Reshaping a minibinder against a mitomycin biosynthesis protein

The target was a bacterial mitomycin antibiotic biosynthesis protein.

Target sequence: MGMGITPDQIESYKEDGFLVIDDLFDPSELQVLYDDFNSVVDNWANFYYKQGQLSNLFKDDPFEHRLFSIYQALEGNCYELLSAVSGKRKTAGMFHVMMLPQILEVVESVIGAEILVHPQFNARAKLPDGRSVVPWHQDLGYLDKDAEDTFMVNFWLPLVDATVENGCLEVIRGSHNYGIVPYKNGAEDLVPESIPDGEIVCCPIRVGSVLLIQHKTVHRSTPNFSDHIRWSLDIRYSDRRLPTGRDSVSGFIARSVENPELIAKSHHDWLNLFEL

Starting binder sequence: MSKELKKKLEKIRELAKLMKEGKADDDEFKPKAVMILAAVMKDPDITNDEKKEFLEAVREIIKEARSYLDPEDLQFLREFLDFLEDKIDKSKS

Predicted structure:
């Protein structure tokens, strides 16, 4: 039995607008990302230590705790570190995960063999502050209108187990069927009466599992009430021949039957797209 | 606000404009805004009143940019601005 996506799973994804795939890849595939984030945290911990702001480096803390230990010791005065571990990190580790065969097989099953890694992606370190959330939104709301009909396969990947306690995502089942939900001041400010009434589904998932979301599915993050950082990735894939809604910002080609010479071979090929 | 602070503010405005037009690298706005804000806060020659005025101007920039910036980047920046404002208020008392 292969590790890919089944016809029933594809149907569920299309019908519901989301899908949890359990145990899609071996969690050991994430080690390169853990090493990258640990290096960033260590570099900033040492910076704060040398400045006299931090008296403990917390080197023995596990991946999911160290950043929070530093945050508490600095009473939140570490926004350089918080910024450095989040956002659009174009690293070898990100490239490795974005190019995992297990992920690309899922994408190919849905959109075919011409695969772009979309330029809109994020790494996230959700603090256990018990209140920070991303409100109800659709991922399409941040893109130009020419991408409205581009089918996008959006992955949410936990780097530590996502639980109800530490802020797993919630989705509205079937909400992708309602088109673009109106908003006022930005994609996160949906008109409340226009938000679909569907079932709210909480999506706890383990490391090595993924949550798939369509770009019109209404979803949100929830507060982290735990004692650790909920680390995660948000990555997207679309047909490389269709509009991204961000065509002036480069993604990279993960698969192509038509032009295999354009497939990125390393994160250096990815970075080279931005050196112009 | 001083001429130097207006230049720093204009850098943030210009980057927001480039993001709106799709002409900036996706990983530039938040990190650069954070570094500019941190530099302003550390400058001993900038008064607390000037710092507060600068923070309010940045709030207006990110409010106007809500439709084309990543909502988590916007939330991050709002929280950072709140933190900095509280830090200024504590130094006055």
């Amino acid at each position: 039995m292969g590790m890919g996506i089944t016809p029933d799973q594809i149907e569920s994804y299309k019908e519901d607008g989301f899908l949890v795939i359990d145990d899609l890849f071996d969690p050991s595939e994430l080690q390169v990302l853990y090493d990258d984030f640990n290096s960033v945290v260590d570099n900033w911990a040492n910076f704060y230590y040398k400045q006299g702001q931090l008296s403990n480096l917390f080197k023995d803390d596990p991946f999911e705790h160290r950043l929070f230990s530093i945050y508490q010791a600095l009473e939140g005065n570490c926004y350089e570190l918080l910024s450095a571990v989040s956002g659009k990190r174009k690293t070898a580790g990100m490239f490795h995960v974005m190019m995992l065969p297990q992920i690309l097989e899922v994408v190919e099953s849905v959109i075919g063999a011409e695969i772009l890694v979309h330029p809109q992606f994020n790494a996230r370190a959700k603090l256990p502050d018990g209140r920070s959330v991303v409100p109800w939104h659709q991922d399409l709301g941040y893109l130009d209108k020419d991408a409205e009909d581009t089918f996008m396969v959006n992955f949410w990947l936990p780097l530590v187990d996502a639980t109800v306690e530490n802020g797993c995502l919630e989705v509205i089942r079937g909400s992708h069927n309602y088109g673009i939900v109106p908003y006022k001041n930005g994609a996160e400010d949906l008109v409340p009466e226009s938000i679909p009434d569907g079932e709210i589904v909480c999506c706890p998932i383990r490391v090595g599992s993924v949550l798939l979301i369509q770009h019109k599915t209404v979803h949100r993050s929830t507060p982290n009430f735990s004692d650790h950082i909920r680390w995660s990735l948000d990555i997207r894939y679309s047909d490389r021949r269709l509009p991204t809604g961000r065509d002036s910002v480069s993604g990279f080609i993960a698969r192509s039957v038509e032009n295999p010479e354009l497939i990125a071979k390393s994160h250096h090929d990815w970075l080279n797209l931005f050196e112009l | 606000m001083s001429k130097e602070l207006k230049k720093k503010l204009e850098k943030i405005r210009e980057l927001a404009k480039l993001m709106k037009e799709g002409k900036a690298d996706d990983d530039e706005f938040k990190p650069k805004a954070v570094m500019i804000l941190a530099a302003v806060m550390k400058d001993p020659d900038i008064t607390n009143d000037e710092k507060k005025e600068f923070l309010e101007a940045v709030r207006e920039i990110i409010k106007e940019a809500r439709s084309y910036l990543d909502p988590e980047d916007l939330q991050f920046l709002r929280e950072f601005l709140d933190f900095l404002e509280d830090k200024i208020d504590k130094s006055k008392s």

All structures and binding outcomes described here were computed, and none was measured.

The first variant put arginine in place of the binder's Phe76, and predicted affinity fell sharply. From helix 4, the phenylalanine had rested against the target's Tyr79, Leu82 and Ser83. Arginine gave up that packing and brought its positive charge near the target's Arg124, so it probably paid for both lost nonpolar contact and repulsion. The starting design remained the baseline.

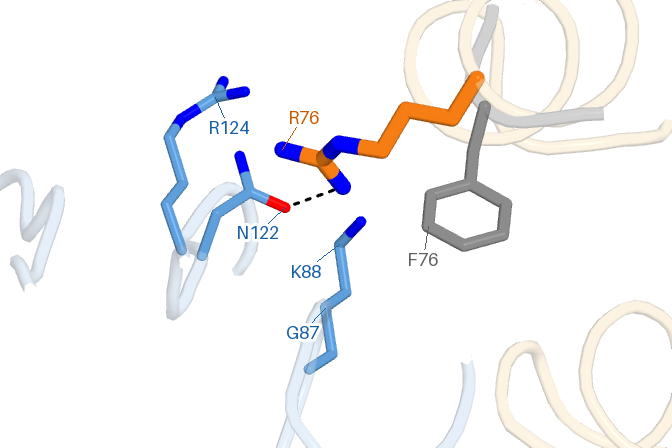
Arginine (orange) in place of binder Phe76 (gray, old binder overlaid on the new pose), with target Lys88, Asn122 and Arg124 in blue. Each close-up shows one of several predicted models, with close polar atoms joined by dashes; some don't hold up in repeat predictions, and the text doesn't count them.

Proline in place of the binder's Asp70, glutamine in place of Glu72 and tyrosine in place of Phe76 together scored far below the baseline. Asp70, in the loop before helix 4, had hydrogen-bonded to the target's Gln120, and Glu72 had formed a salt bridge with the target's Arg124. The variant could not be placed reliably on the target, so no new contacts were available to explain the loss.

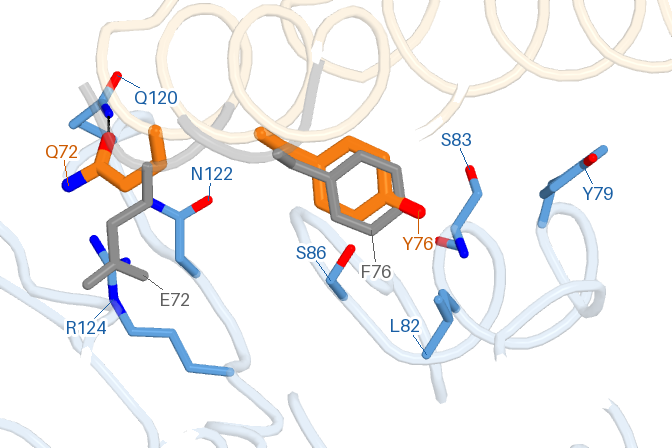
Tyrosine in place of binder Phe76 and glutamine in place of Glu72, with target Tyr79, Leu82, Ser83 and Arg124.

With arginine in place of Lys42 on the binder's helix 2, the modelled interaction got stronger. Arginine preserved lysine's salt bridge to the target's Glu80 and added a hydrogen bond to the target's Gln53. Its broad guanidinium group can serve several partners at once, which plausibly explains the gain. Elsewhere, binder Asp70 acquired a salt bridge to target Arg246. This variant became the baseline.

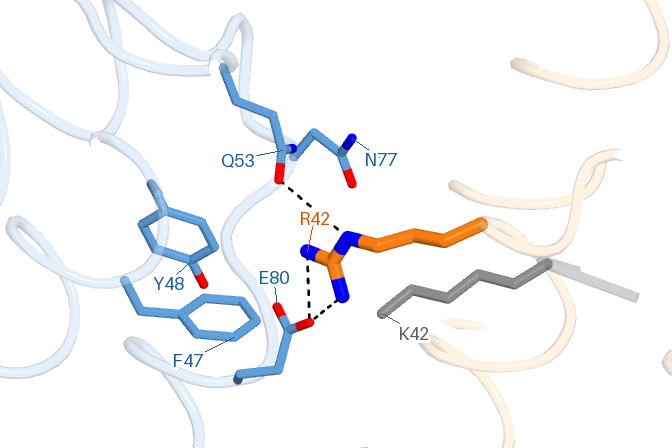
Arginine in place of binder Lys42, with target Gln53, Asn77 and Glu80.

A variant with tyrosine in place of the binder's Asp26 and isoleucine in place of Phe83 ranked lower and was set aside. The loop aspartate had paired with the target's Lys90 and lain against its Lys88 and Val249, whereas uncharged tyrosine found no lasting partner. On helix 4, Phe83 had covered the target's Gly76, Asn77 and Tyr79, but isoleucine met target Leu127 instead. The whole binder had shifted, making the two effects hard to separate.

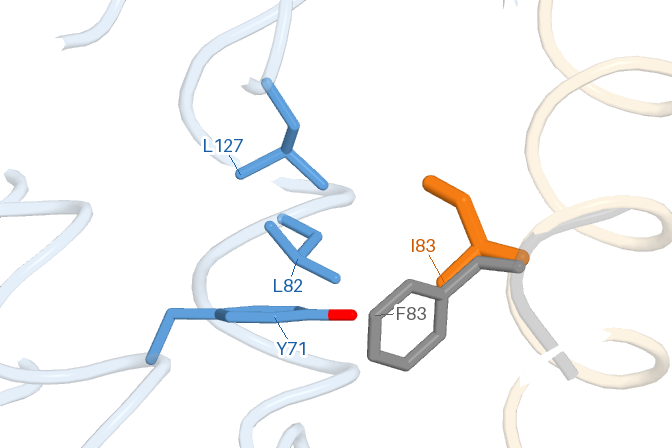
Isoleucine in place of binder Phe83, old binder overlaid on the new pose, with target Tyr71, Leu82 and Leu127.

Histidine in place of the binder's Arg42, tyrosine in place of Phe80 and leucine in place of Phe83 decreased predicted affinity. In a shifted pose, histidine lay against the target's Phe47 and Gln51, without arginine's bonds to Gln53 and Glu80. On helix 4, the new tyrosine added a hydrogen bond to target Glu80, while leucine still reached target Asn77 and Tyr79. Histidine is shorter and usually neutral, so the missing salt bridge may have outweighed the new bond. None of the three was kept.

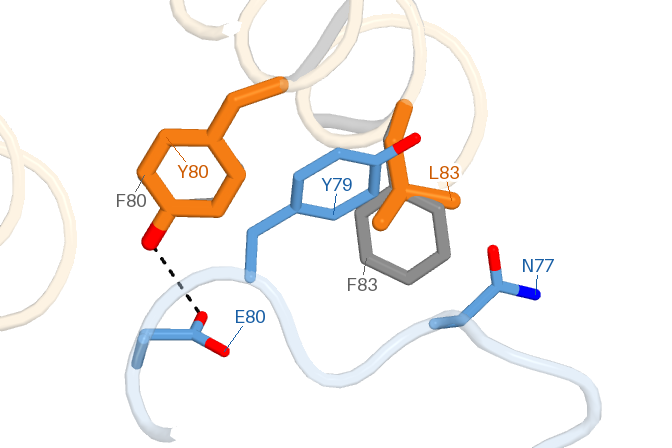
Leucine in place of binder Phe83 and tyrosine in place of Phe80, old binder overlaid on the new pose, with target Asn77, Tyr79 and Glu80.

Next came aspartate in place of Glu72, tyrosine in place of Phe76 and valine in place of Phe80, all on the binder's helix 4, and the result was expected to be a much weaker binder. The shorter acid hydrogen-bonded to the target's Gln120 and Asn122 but lost the salt bridge to Arg124. Of Phe76's target partners, tyrosine retained only Ser83, and valine lost Phe80's hold on target Tyr79. Stripping the packing from that ring was a likely cause, and the baseline stood.

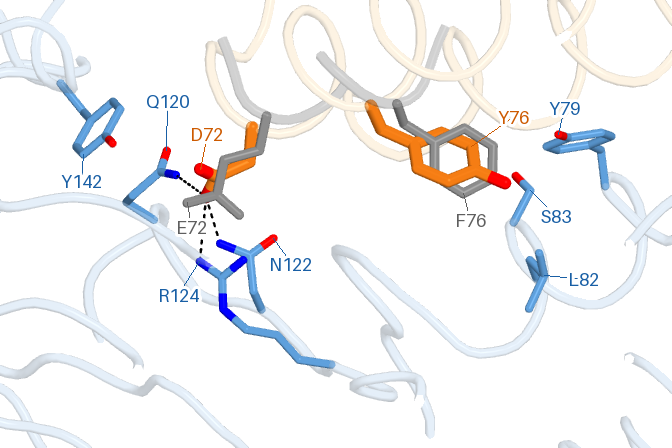
Tyrosine in place of binder Phe76 and aspartate in place of Glu72, with target Tyr79, Ser83, Gln120, Asn122 and Arg124.

Asparagine in place of the binder's Asp27, combined with valine in place of Leu37, increased predicted affinity. The loop asparagine stayed against the target's Lys88 and traded a salt bridge with target Lys90 for a hydrogen bond to the Lys88 backbone. An amide can donate such a bond, which a carboxylate cannot. Binder Lys23 also gained backbone and charge pairing with target Glu275. Position 37, on helix 2, had no persistent target contact before or after, though an indirect effect was possible. Both replacements entered the baseline.

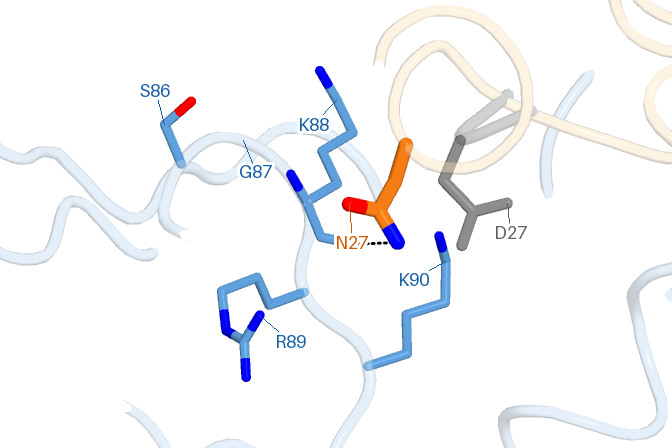
Asparagine in place of binder Asp27, with target Lys88, Arg89 and Lys90.

With phenylalanine in place of the binder's Leu15 and asparagine in place of Ala24, the modelled interaction weakened, and neither was retained. Position 15, on helix 1, did not engage the target in either form. In the loop, alanine had grazed the target's Val249 and Phe274, and asparagine merely grazed its Leu276. These contacts explained little, although binder Lys23 lost its bonds to target Glu275, perhaps through a change in loop shape.

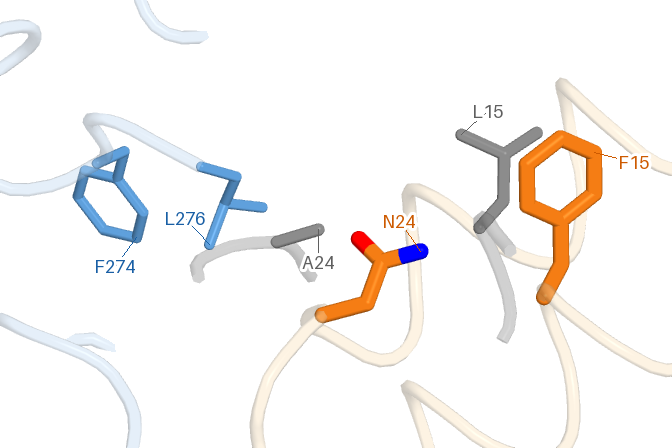
Asparagine in place of binder Ala24 and phenylalanine in place of Leu15, with target Phe274 and Leu276.

A variant carrying methionine in place of the binder's Ala38, arginine in place of Gln75 and methionine in place of Phe80 scored above the baseline. On helix 2, alanine had touched only the target's Glu80, while the longer methionine also reached Tyr79. On helix 4, arginine gave a previously unengaged position a salt bridge to target Glu188, and Met80 maintained the packing against target Tyr79. Added nonpolar contact and charge pairing could both have helped, but neither was tested alone. All three replacements were carried forward.

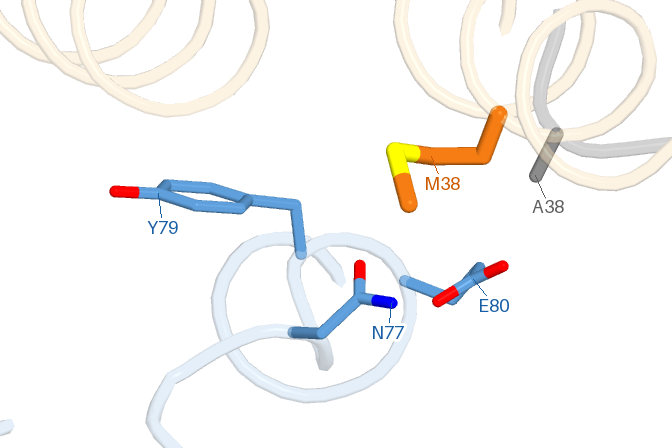
Methionine in place of binder Ala38, with target Asn77, Tyr79 and Glu80.

Valine in place of the binder's Phe83 and isoleucine in place of Leu84 left predicted affinity essentially unchanged. The small valine only brushed the target's Tyr79, giving up the ring's broader coverage. Next to it, isoleucine settled against that same tyrosine, whereas leucine had only skimmed target Asn77. One neighbour may have compensated for the other. The baseline was kept.

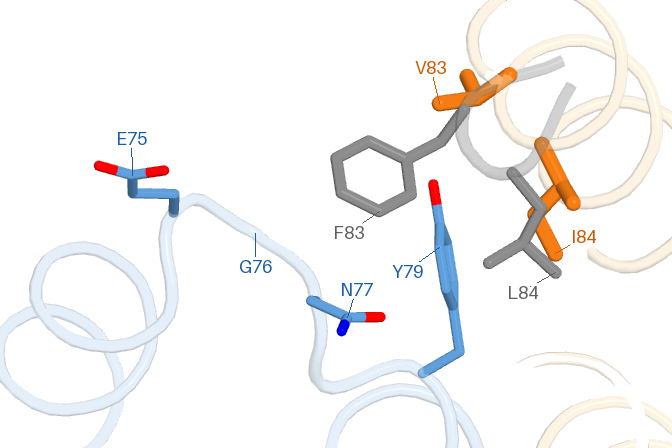
Valine in place of binder Phe83 and isoleucine in place of Leu84, with target Gly76, Asn77 and Tyr79.

Aspartate in place of the binder's Met38, glutamate in place of Arg42 and glutamine in place of Glu79 ranked far lower and were discarded. Methionine's contact with target Tyr79 disappeared, as did arginine's bonds to target Gln53, Asn77 and Glu80. Both new acids sat near the target's negatively charged Glu80, making repulsion a likely contributor. The binder's position 79 stayed at the fringe of the interface.

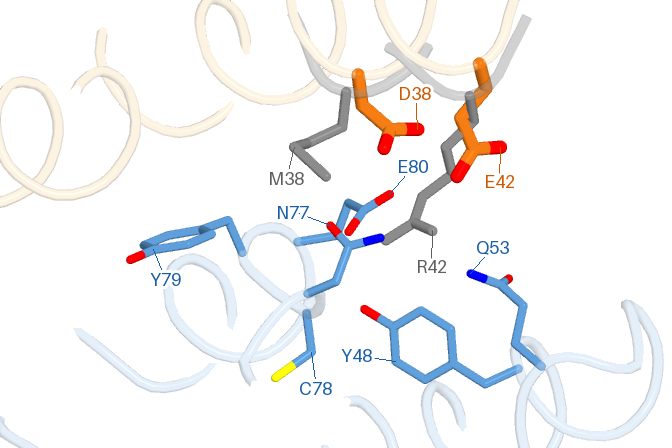
Glutamate in place of binder Arg42 and aspartate in place of Met38, with target Gln53, Asn77, Tyr79 and Glu80.

With leucine in place of the binder's Glu28, asparagine in place of Val34 and alanine in place of Glu72, the design scored about level with the baseline. On helix 2, leucine made fuller contact with the target's Leu276. Asparagine stayed against target Ser83 and exchanged valine's packing on target Tyr79 for a hydrogen bond to its backbone. Alanine lost the salt bridge to target Arg124, suggesting that this pair was either dispensable or offset by the gains. The baseline did not change.

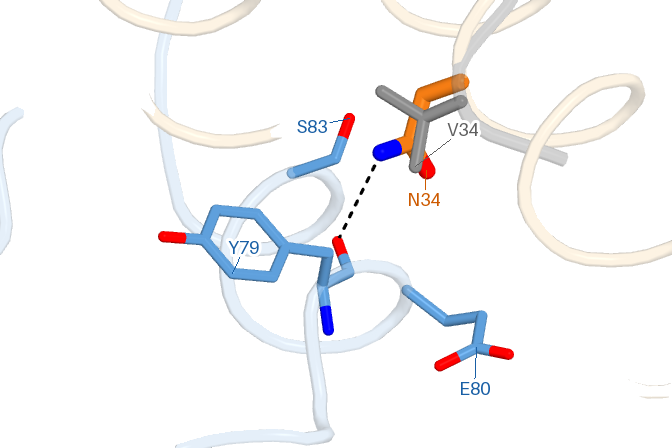
Asparagine in place of binder Val34, with target Tyr79, Glu80 and Ser83.

Asparagine in place of the binder's Val34 returned alongside threonine in place of Asp70, and predicted affinity decreased. This time asparagine touched only the target's Ser83, without the backbone bond. Asp70 had paired with target Lys88 and hydrogen-bonded to target Gln120, whereas neutral threonine just grazed target Arg246. Losses at either position could have mattered, and neither replacement was adopted.

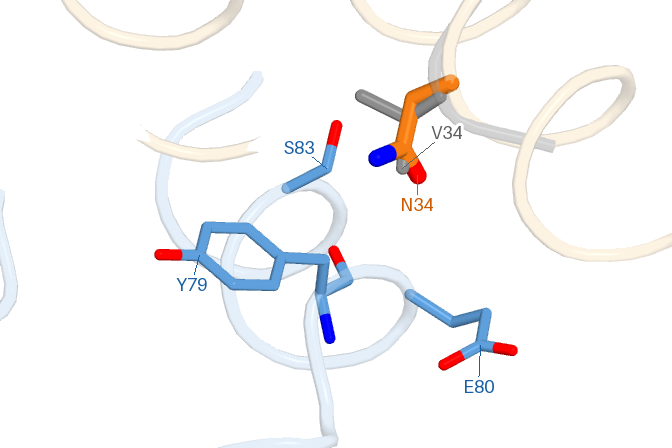
Asparagine in place of binder Val34, shown beside target Tyr79, Glu80 and Ser83.

Asparagine in place of the binder's Asp25, with threonine in place of both Glu79 and Lys87, made little difference to the modelled interaction. The loop asparagine remained against the target's Phe274 and held target Lys90 through a hydrogen bond instead of a salt bridge, apparently an adequate substitute. On helix 4, position 79 stayed marginal, and position 87 lost its contact with target Asn77. The baseline was retained.

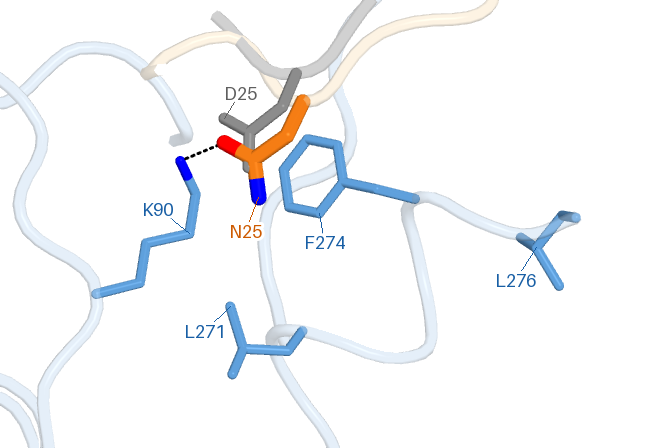
Asparagine in place of binder Asp25, with target Lys90, Phe274 and Leu276.

The best design overall carried the new residues Asn27, Val37, Met38, Arg42, Arg75 and Met80. It ranked far higher than the start, and its interface was predicted with confidence.

Final binder sequence: MSKELKKKLEKIRELAKLMKEGKADDNEFKPKAVMIVMAVMRDPDITNDEKKEFLEAVREIIKEARSYLDPEDLRFLREMLDFLEDKIDKSKS

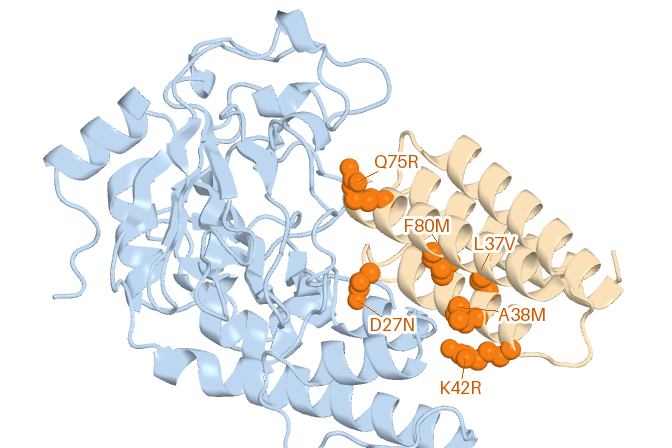
The final complex, with the target pale blue, the binder pale orange and side chains that differ from the start as orange spheres.

The predictions favored nonpolar packing around the target's Tyr79, supplied by the binder's Val34, Met38, Phe76, Met80 and Phe83. Phe76 had the strongest case for preservation, since every variant replacing it fell far behind, although only arginine was tested alone. Binder position 80 accommodated methionine, and position 83 tolerated valine when accompanied by Ile84.

Around that patch, the predictions favored arginine at binder position 42, facing target Glu80 and Gln53, the only gain traced to a single replacement. Evidence from combined replacements also supported the binder's Arg75 opposite target Glu188, Asn27 against the backbone of target Lys88, Asp26 near target Lys90, and Asp70 near target Lys88 and Gln120. The charges at binder positions 25 and 72 appeared more negotiable. The predictions argued against acids at binder positions 38 and 42, a positive charge at 76, and thinning the cover over the target's Tyr79 without replacing it.